# Reading a nanobody interface on a small bacterial protein, one design at a time

The target is UPF0235 protein NITLEN_40402 from Nitrospiraceae; the sequence shown may be one domain of it.

Target sequence: MTHPIVQDTKGGAIITIQVQPKASKSECVGLHGDALKVRVAAPPIDGRANDALLAFLAAQLKVPPSTLAIQAGAVGRHKRVLCTTLHAAEVLARLGLTAAKGPVV

The binder is a nanobody of 121 residues.

Starting nanobody sequence: QVQLVETGGGLVQPGGSLRLSCAASGFTGNILLMGWARQVPGKGLEWVSYIFGNGLIGYQDSVKGRFTISRDNAKSTVYLQMNSLKPEDTAVYYCATVTYDPETREADSSWGQGTQVTVSS

Co-folded model of the target and the binder:
Amino acid sequence: MTHPIVQDTKGGAIITIQVQPKASKSECVGLHGDALKVRVAAPPIDGRANDALLAFLAAQLKVPPSTLAIQAGAVGRHKRVLCTTLHAAEVLARLGLTAAKGPVV
Amino acid sequence: QVQLVETGGGLVQPGGSLRLSCAASGFTGNILLMGWARQVPGKGLEWVSYIFGNGLIGYQDSVKGRFTISRDNAKSTVYLQMNSLKPEDTAVYYCATVTYDPETREADSSWGQGTQVTVSS
């Protein structure tokens, strides 16, 4: 069973993202369909939104930017991003999607 | 160690409704997600709906607008309200959880026994 939003592959974890440019800051803001919705602090100009997205993800995942690549959707807002060094569960956890363990309050 | 107990399956006519419940206990790591997967006859296992540990909710496109997932944290229980049921929703529905331990960097999945949902005239 693969995880929702992030799939393990032979080359690493593939993250499905819908990008929203022109934000005041870069942040994960929710889900849209099967994609993680990410705002980026960049204009929607060729390459700059992609660079802002990858920089944001590298910081959030605490990985070198060189381990991240746009696999699909270099143009447009729907992106698939490869992370070569983390498994899908690690990606999801580092994106802040976890909660404290044990029985809930 | 995680224990999951599902209830609420059954036989229902097309257009009907069912509510599935899953009581969970015994978590030993950070909760990454809780939710529902189904095994449709002749197909593989697929996620239907899920709640990430931080509260974000996802739905498979084919059920969006008809199914509603919710969570009662005080009871450690996840619900799936299924409305406008169709024959293609016929499946065994499994409650599932994934936990993640940041120290070992391991994920662990736990699955319930499954509950049959049959949508037929």
């Amino acid at each position: 069973m693969t995880h929702p939003i992030v799939q393990d592959t032979k080359g690493g974890a593939i993250i499905t993202i819908q990008v929203q440019p022109k934000a005041s800051k870069s942040e994960c803001v929710g889900l849209h369909g099967d994609a993680l919705k990410v705002r980026v602090a960049a204009p929607p100009i060729d390459g700059r939104a992609n660079d802002a997205l990858l920089a944001f993800l590298a910081a959030q995942l605490k990985v070198p930017p060189s381990t991240l690549a746009i696999q699909a959707g270099a143009v447009g807002r729907h992106k698939r991003v490869l992370c070569t060094t983390l498994h899908a569960a690690e990606v999801l956890a580092r994106l802040g999607l976890t909660a404290a363990k044990g029985p809930v309050v | 160690q995680v224990q999951l107990v599902e209830t609420g399956g059954g036989l229902v006519q097309p257009g009907g409704s069912l509510r599935l419940s899953c009581a969970a206990s015994g978590f030993t790591g950070n909760i990454l997600l809780m939710g529902w997967a189904r095994q449709v006859p002749g197909k593989g296992l697929e996620w239907v709906s899920y709640i990430f540990g931080n509260g974000l909710i996802g739905y498979q496109d084919s059920v969006k607008g008809r199914f509603t997932i919710s969570r009662d944290n005080a009871k450690s229980t996840v619900y799936l309200q299924m409305n406008s049921l169709k024959p293609e929703d016929t499946a065994v529905y499994y409650c599932a959880t994934v936990t993640y331990d940041p120290e070992t960097r391991e994920a662990d999945s736990s699955w319930g026994q499954g509950t049959q949902v049959t949508v037929s005239s």

Residues are numbered sequentially along each chain, not by an antibody scheme. No binding was measured for anything described here: the structures and the effects are all predictions.

The site on the target combines three surfaces. One helix offers Ala89, Glu90, Leu92, Ala93 and Arg94. Strands supply Cys28, Val29, Gly30, Leu31 and Leu36. Loops complete it, chiefly Met1 to Ile5 and Gly96 to Lys101. Much of this surface is greasy, with a few charges at Glu90, Arg94, Lys101 and Asp34.

In the starting model, the nanobody's CDR1 places Leu32 against the target's Ala89, Leu92, Leu97 and Thr98. In CDR2, Phe52 sits among Ile5, Leu31, Leu92 and Leu97, while Leu56 rests on Gly30 and Leu31. In CDR3, Tyr100 lies along the helix and Arg105 forms a salt bridge with Glu90. Framework residues Leu45, Trp47 and Trp111 cover the target's Met1.

Each design below changes one or two nanobody residues in the parent, meaning the best design so far.

## 1. G53N

Gly53 sits in CDR2, where its backbone hydrogen-bonds with the backbone of the target's Leu97. The edit gives this position a polar side chain.

Predicted affinity decreases sharply, and the parent is kept. The model no longer settles on a reliable placement for the nanobody, so there are no new contacts to interpret. Glycine has no side chain, so the likely problem is added bulk where the two backbones meet.

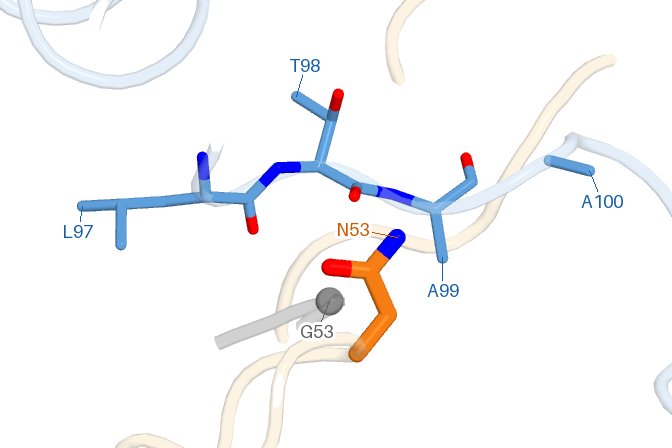
Close-up of G53N laid onto the earlier design's pose, with the old side chain gray, the new one orange, and the target's Leu97, Thr98, Ala99 and Ala100 blue. In every panel, a dashed line is a polar contact in that particular model; a bond that most other predictions lack is treated as absent in the text.

## 2. N54F/L56A

Both edits fall in CDR2. Asn54 shares a backbone hydrogen bond with the target's Leu97 and also lies against it. Leu56 covers the target's Gly30 and Leu31. The first edit adds a large aromatic ring; the second trims a greasy side chain to a methyl group.

There is a sharp decrease in predicted affinity, so the parent stands. The binding pose becomes unreliable. Alanine offers less greasy surface to Leu31, which may contribute, but the pair cannot be separated.

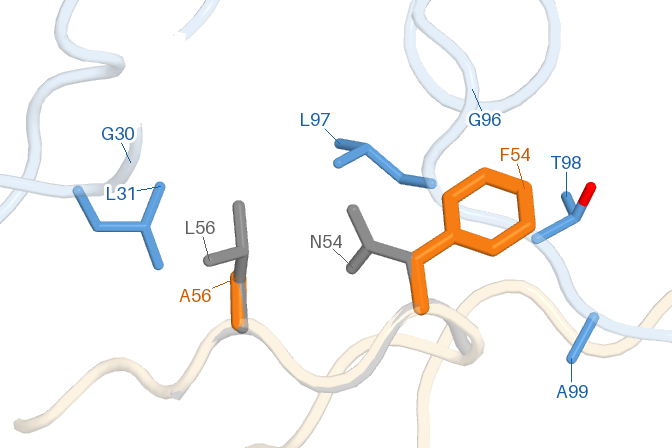
Close-up of N54F and L56A laid onto the earlier design's pose, near the target's Gly30, Leu31, Gly96, Leu97, Thr98 and Ala99.

## 3. I31H/G53M

Ile31, in CDR1, has a backbone hydrogen bond with the target's Ala99. Gly53 has its own with Leu97. The edits introduce histidine and methionine.

Predicted affinity decreases, and the parent remains in place. His31 holds no lasting contact with the target, and Met53 only grazes Leu97. Elsewhere, the nanobody's Tyr50 side chain gains a hydrogen bond to the backbone of Gly33, but Arg105 no longer lies against Glu90. Side-chain bulk at position 53 may again disturb the backbone pairing, though His31 could share the blame.

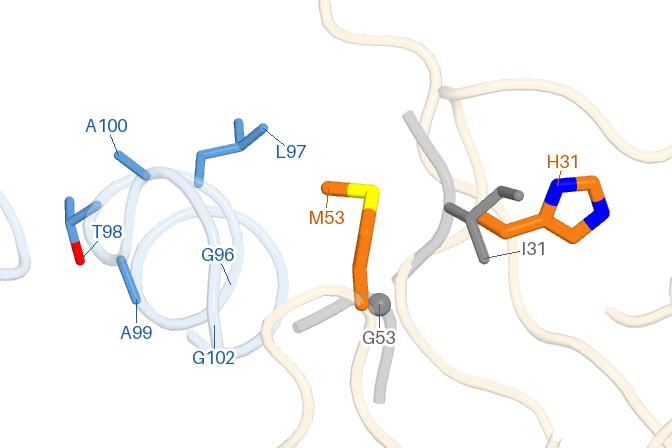
Close-up of G53M and I31H, near the target's Gly96, Leu97, Thr98, Ala99, Ala100 and Gly102.

## 4. G29Y/L56E

Gly29, in CDR1, makes only slight contact with the target's Lys101 and Gly102. Leu56 rests on Gly30 and Leu31. Here tyrosine replaces the glycine and glutamate replaces the leucine.

The model predicts a large drop in affinity; the parent does not change. No dependable pose emerges. A negative charge suits the greasy surface around Leu31 poorly, a plausible cause that Tyr29 leaves unproven.

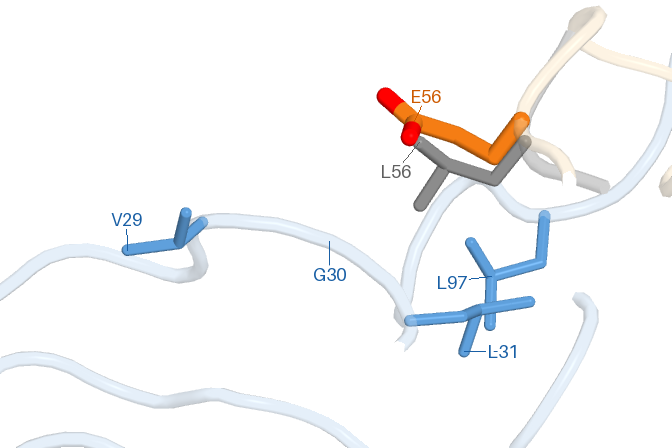
Close-up of L56E, near the target's Val29, Gly30, Leu31 and Leu97.

## 5. Y59R/V98T

Tyr59, at the far end of CDR2, just reaches the target's Asp34. Val98, in CDR3, lies against His3. The edits bring in a positively charged arginine and a small polar threonine.

Predicted affinity increases, and this design becomes the parent, carrying Arg59 and Thr98 forward. Arg59 makes only slight contact with Gly33, and Thr98 still lies against His3. Ile31 also gains a contact with Gly102. These small changes do not clearly explain the gain, nor do they show which edit matters.

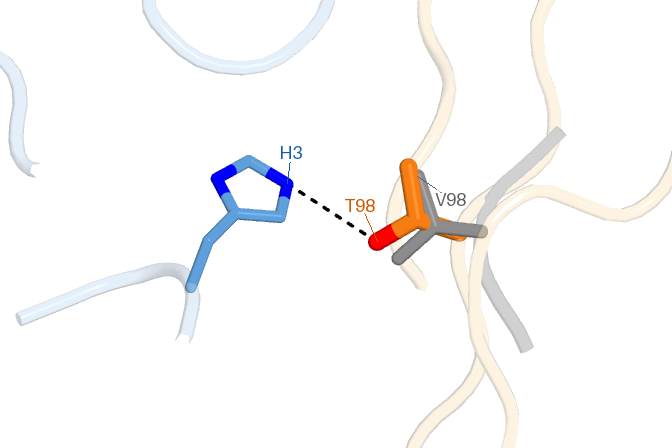
Close-up of V98T, near the target's His3.

## 6. G53D

Gly53 still has its backbone hydrogen bond with the target's Leu97. This edit places a negatively charged side chain there.

Predicted affinity falls steeply, and the parent is retained. Once more the model finds no trustworthy pose. Aspartate is small, but it is still larger than glycine, so lack of room remains a reasonable inference.

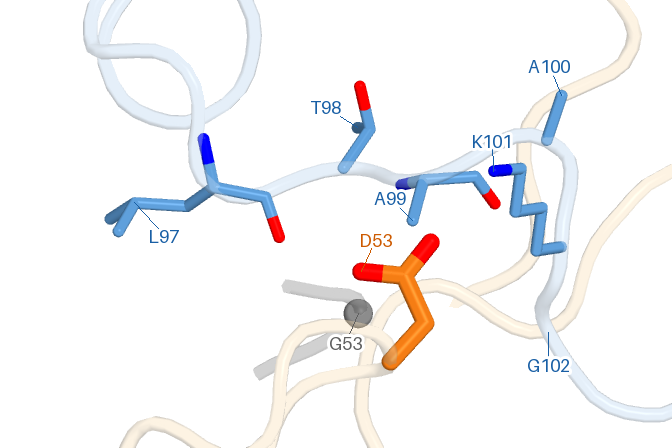
Close-up of G53D laid onto the earlier design's pose, near the target's Leu97, Thr98, Ala99, Ala100, Lys101 and Gly102.

## 7. G58M/R59L

Gly58 brushes the target's Leu31, and Arg59 brushes Gly33. Both edits install larger or greasier side chains at this end of CDR2.

Predicted affinity decreases, leaving the parent as it was. Yet the local contacts grow: Met58 covers Gly30, Leu31 and Leu36, Leu59 gains a backbone hydrogen bond with Leu31, and Gln60 also reaches Leu31. Phe52 adds Gly96. The whole pose shifts, however, and Leu32 loses Ala89, Leu97 and Thr98 while gaining Ala93. The new contacts may cost more at Leu32 than they return.

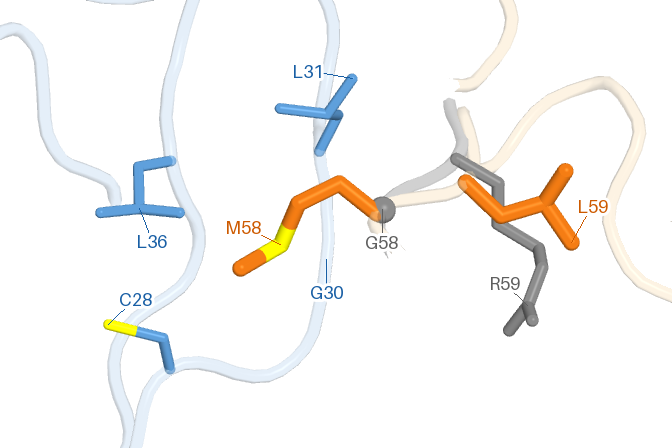
Close-up of G58M and R59L, with the old binder laid onto the new pose, near the target's Cys28, Gly30, Leu31 and Leu36.

## 8. G29E/L32V

Gly29 has no lasting contact in this parent. Leu32 touches the target's Ala89, Leu92, Leu97 and Thr98. The edits add a negative charge at 29 and shorten the greasy side chain at 32.

The result is lower predicted affinity, and the parent carries on. Glu29 finds no steady partner, while Val32 touches only Ala93. Ile31 also loses Gly102, and Arg105 loses its packing against Glu90. Valine's smaller side chain probably fills the space less well, although Glu29 may contribute.

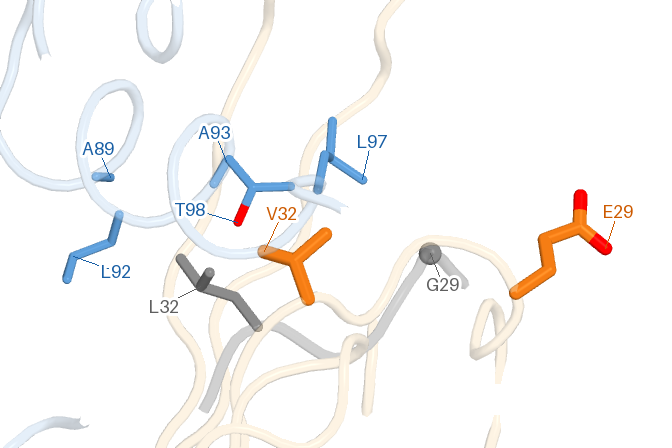
Close-up of L32V and G29E, near the target's Ala89, Leu92, Ala93, Leu97 and Thr98.

## 9. F52Y/R59N

Phe52 nestles among the target's Ile5, Leu31, Leu92 and Leu97. Arg59 only brushes Gly33. The first edit adds a hydroxyl to the ring, and the second replaces a long charged side chain with a short neutral one.

Predicted affinity decreases, so the parent is not replaced. Tyr52 keeps all four greasy contacts and adds a side-chain hydrogen bond to the backbone of Pro4. Asn54 gains Gly96, but Asn59 has no steady contact and Leu33 loses Pro4. A polar hydroxyl may be unwelcome in this greasy setting, but the loss of Arg59 is an equally open explanation.

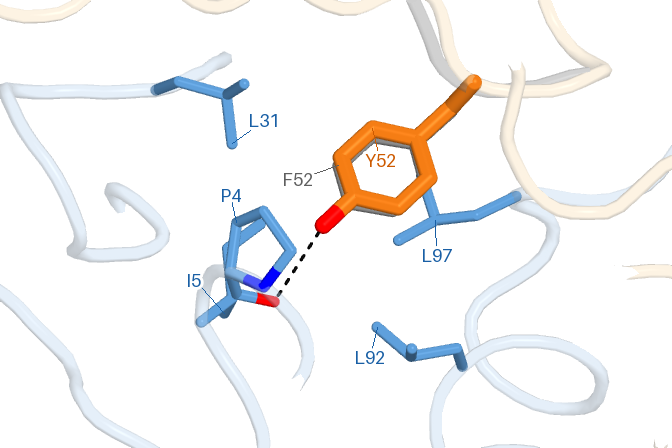
Close-up of F52Y, near the target's Pro4, Ile5, Leu31, Leu92 and Leu97.

## 10. N54Q/G58R

In this parent, Asn54's side chain hydrogen-bonds to the backbone of the target's Gly96, while its backbone pairs with Leu97. Gly58 merely brushes Leu31. Glutamine lengthens the first side chain, and arginine adds length and charge at the second position.

Predicted affinity decreases sharply; the parent holds its place. The pose is too uncertain to read. Glutamine keeps asparagine's chemical group but is longer, so size may matter here, with Arg58 as a rival cause.

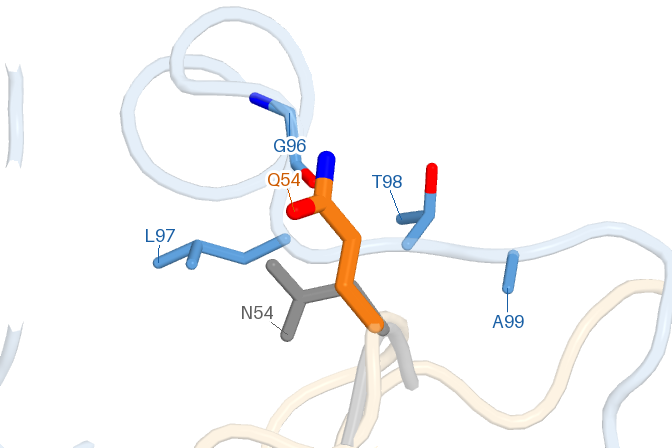
Close-up of N54Q laid onto the earlier design's pose, near the target's Gly96, Leu97, Thr98 and Ala99.

## 11. L33I/Y50F

Leu33, in CDR1, lies against the target's Pro4. Tyr50, in CDR2, touches Pro4 and Leu31, and its side chain hydrogen-bonds to the backbone of Gly33. The edits rearrange one greasy side chain and remove the hydroxyl from the other.

A large decrease in predicted affinity follows, and the parent stays. Ile33 keeps Pro4, and Phe50 touches Pro4, Ile5 and Leu31, but the hydrogen bond to Gly33 is gone, as is Ile31's contact with Gly102. Phenylalanine cannot replace the lost hydroxyl, which may account for part of the drop.

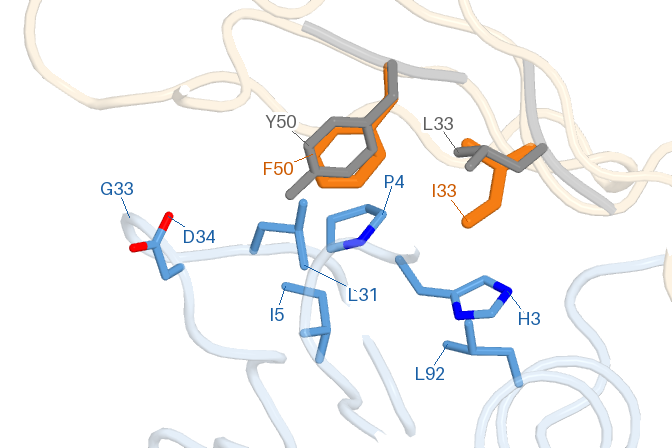
Close-up of Y50F and L33I, near the target's His3, Pro4, Ile5, Leu31, Gly33, Asp34 and Leu92.

## 12. L32I

Leu32 again touches the target's Ala89, Leu92, Leu97 and Thr98. Isoleucine has the same number of carbons but branches differently, so this edit tests shape with little change in greasiness.

Predicted affinity decreases, and the parent continues unchanged. Ile32 keeps Leu92 and Thr98 but loses Ala89 and Leu97. The contacts from Ile31 to Gly102 and from Arg105 to Glu90's surface also disappear. Leucine's shape appears to suit this spot better.

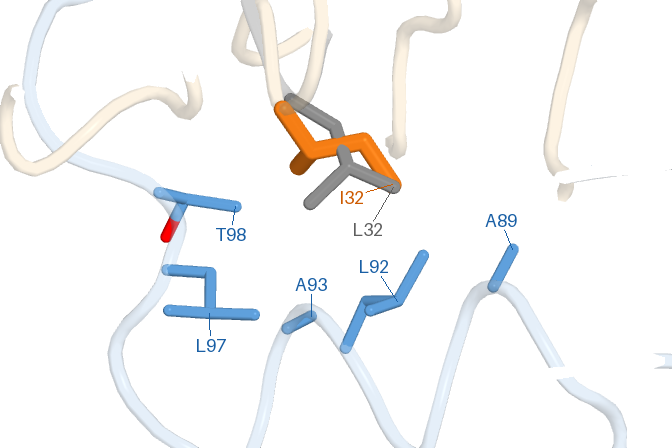
Close-up of L32I, near the target's Ala89, Leu92, Ala93, Leu97 and Thr98.

## 13. L32V/T98D

Leu32 has the same four target contacts, and Thr98 lies against His3. One edit shortens the greasy side chain; the other puts a negative charge in CDR3.

Predicted affinity drops by a large margin, and the parent is kept. No reliable pose remains. L32V also appeared in design 8, where the decrease was smaller and the pose could still be read. Asp98 may therefore add harm of its own, but the partner edits differ, and the contacts cannot settle it.

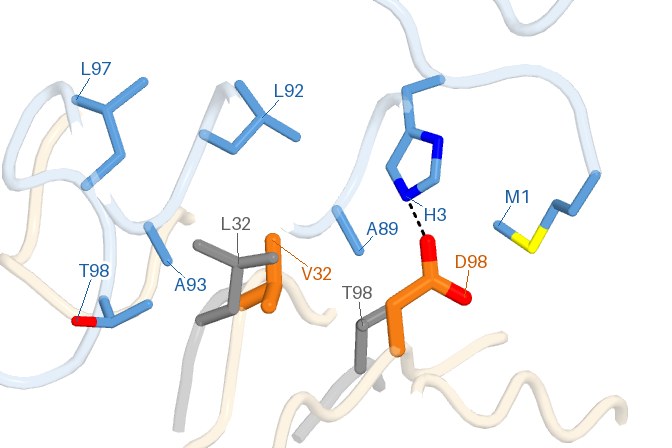
Close-up of L32V and T98D, near the target's Met1, His3, Ala89, Leu92, Ala93, Leu97 and Thr98.

## 14. L56F

Leu56 covers the target's Gly30 and Leu31. The edit exchanges it for a larger, aromatic and still greasy side chain.

Predicted affinity increases, and the design with Phe56 becomes the parent. Phe56 now touches Cys28, Val29, Gly30, Leu31, Leu36 and Leu97. Trp47's side chain gains a hydrogen bond to the backbone of Thr2, while Asn54 loses the one to Gly96. The larger greasy surface is the likely source of the gain, and no second edit complicates the comparison.

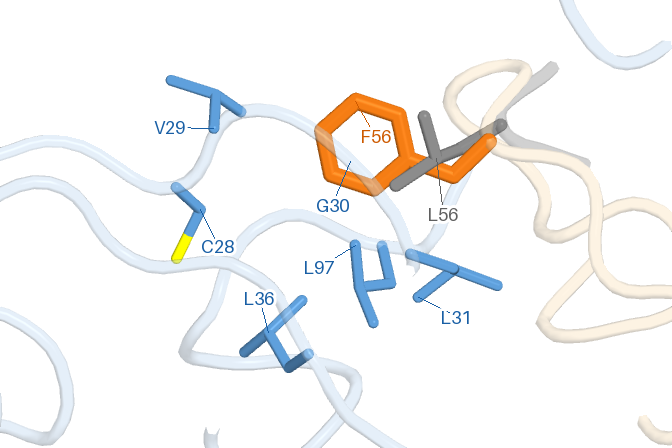
Close-up of L56F, near the target's Cys28, Val29, Gly30, Leu31, Leu36 and Leu97.

## 15. I57G/Y100W

Ile57, in CDR2, just touches the target's Leu31. Tyr100, in CDR3, lies along the helix at Ala89, Glu90 and Ala93. The edits remove one side chain entirely and enlarge the other's aromatic surface.

Predicted affinity decreases sharply, so the parent keeps its role. The model cannot place the nanobody with confidence. Glycine is more flexible than isoleucine and may loosen CDR2, but this design alone cannot tell that effect from Trp100's.

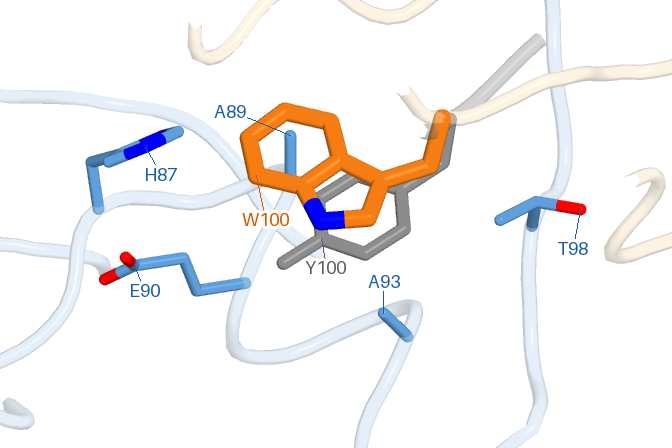
Close-up of Y100W, near the target's His87, Ala89, Glu90, Ala93 and Thr98.

## 16. L32F/R105Y

Leu32 retains its four target contacts. Arg105 lies against Glu90 and forms a salt bridge with it, though the like charge of Arg94 is close by. The edits bring in a bulkier ring at 32 and a neutral one at 105.

The prediction is a steep loss of affinity, and the parent is unchanged. No dependable pose is found. Tyrosine cannot form the salt bridge with Glu90, and phenylalanine may be too large for its spot; either could be responsible.

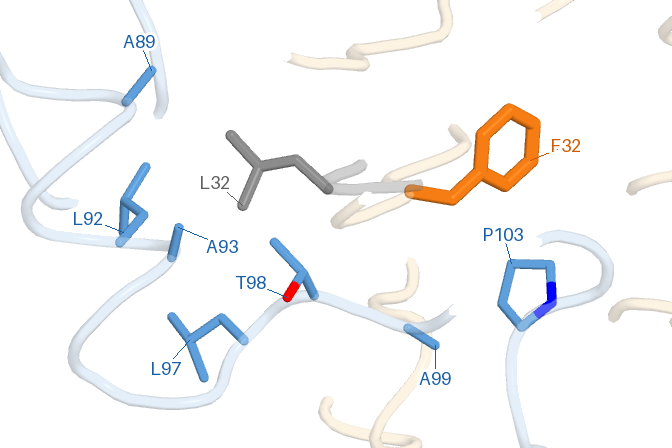
Close-up of L32F laid onto the earlier design's pose, near the target's Ala89, Leu92, Ala93, Leu97, Thr98, Ala99 and Pro103.

## 17. L32V/G53I

Leu32 touches the same four target residues, and Gly53's backbone hydrogen-bonds with those of Leu97 and Val104. The edits shorten the side chain at 32 and place a branched one at 53.

Predicted affinity decreases by a wide margin; the parent goes forward as before. Val32 reaches only Ala93, and Ile53 has no steady contact. The pose shifts, costing Ile31's backbone hydrogen bond with Ala99, Asn30's contact with Ala99 and Trp47's with Met1. New contacts appear from Trp47 to His3, and new side-chain hydrogen bonds run from Tyr50 to the backbone of Gly33 and from Asn54 to that of Ala99. Bulk at 53 probably contributes, alongside the poorer fit of valine.

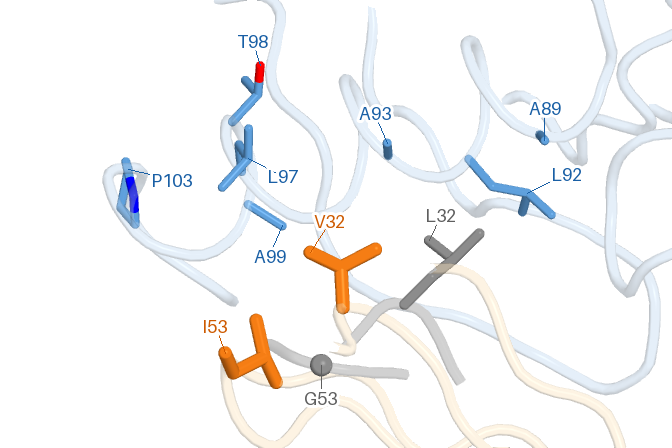
Close-up of L32V and G53I, near the target's Ala89, Leu92, Ala93, Leu97, Thr98, Ala99 and Pro103.

## 18. F27L/Y100W

Phe27, in CDR1, has no steady target contact. Tyr100 lies against Ala89, Glu90 and Ala93. The edits swap one greasy side chain for a smaller one and tyrosine for the larger tryptophan.

Predicted affinity increases, and this design is the new parent, with Leu27 and Trp100. Trp100 keeps all three helix contacts and adds Thr98, while Leu27 lightly touches Lys101 and Val105. Tryptophan's broader aromatic surface may explain the gain, but Leu27 could share the credit.

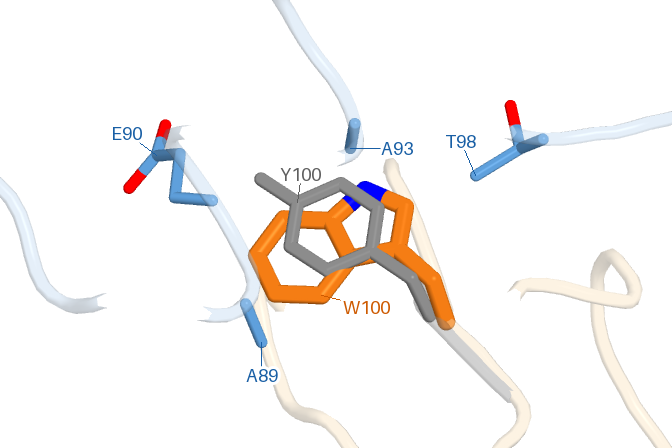
Close-up of Y100W, near the target's Ala89, Glu90, Ala93 and Thr98.

## 19. G29E

Gly29 barely meets the target's Lys101. The edit puts a negative charge near that positive one, this time with no accompanying change.

Predicted affinity decreases, and the parent is kept. Glu29 makes no steady contact, so the opposite charges do not produce a modelled salt bridge. Tyr50 also loses Leu31. The contacts offer no fuller explanation.

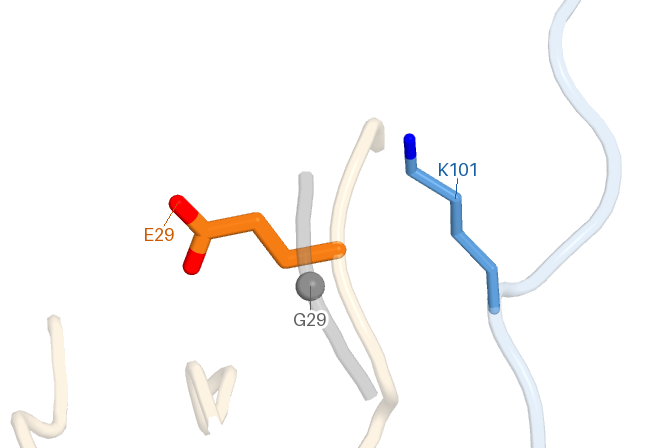
Close-up of G29E, near the target's Lys101.

## The best design

The overall best is the design from section 18. It differs from the start by F27L, L56F, Y59R, V98T and Y100W, and its predicted affinity is much higher than the starting design's. The modelled interface is confident.

Final nanobody sequence: QVQLVETGGGLVQPGGSLRLSCAASGLTGNILLMGWARQVPGKGLEWVSYIFGNGFIGRQDSVKGRFTISRDNAKSTVYLQMNSLKPEDTAVYYCATTTWDPETREADSSWGQGTQVTVSS

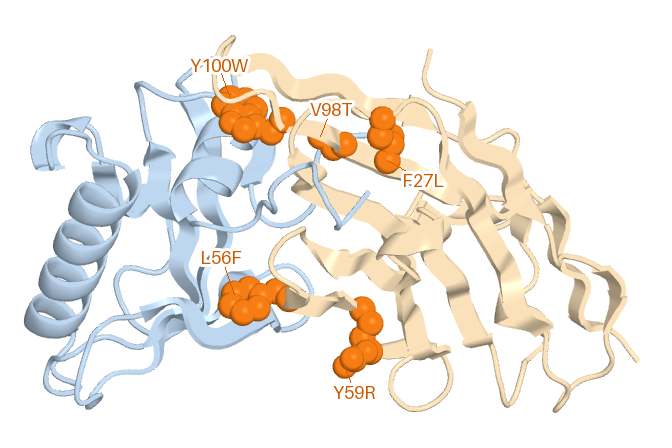
The whole final complex, with the target pale blue, the binder pale orange, and the side chains that differ from the start shown as orange spheres.

## What this target wants from a binder

The predictions favor a large, greasy, aromatic side chain at position 56, facing the target's Gly30, Leu31 and the strand residues around them. Phenylalanine's benefit is isolated there. Alanine and glutamate appear only in pairs that fare much worse, so their individual costs remain uncertain.

Position 53 favors glycine, close to Leu97. Asparagine and aspartate each bring a large predicted loss alone, and methionine and isoleucine also fare worse in pairs. Position 32 favors leucine against Ala89, Leu92, Leu97 and Thr98: isoleucine alone is worse, and no pair containing valine or phenylalanine improves on its parent.

Along the helix, a broad aromatic at 100 looks promising. Tryptophan rises with F27L but falls with I57G, so its own effect is unproven. Arginine at 105 offers a sensible charge match for Glu90, though its replacement was tried only alongside L32F.

Other positions call for caution. Keeping Asn54, Tyr50 and Phe52 is reasonable, but their edits always came with others. Threonine at 98 and arginine at 59 arrived together in an improved design, so their credit is shared. Glutamate at 29 is disfavored even near Lys101. Above all, the predictions favor filling the greasy surface without adding bulk at Gly53 or disturbing Leu32; extra contacts elsewhere do not guarantee a gain.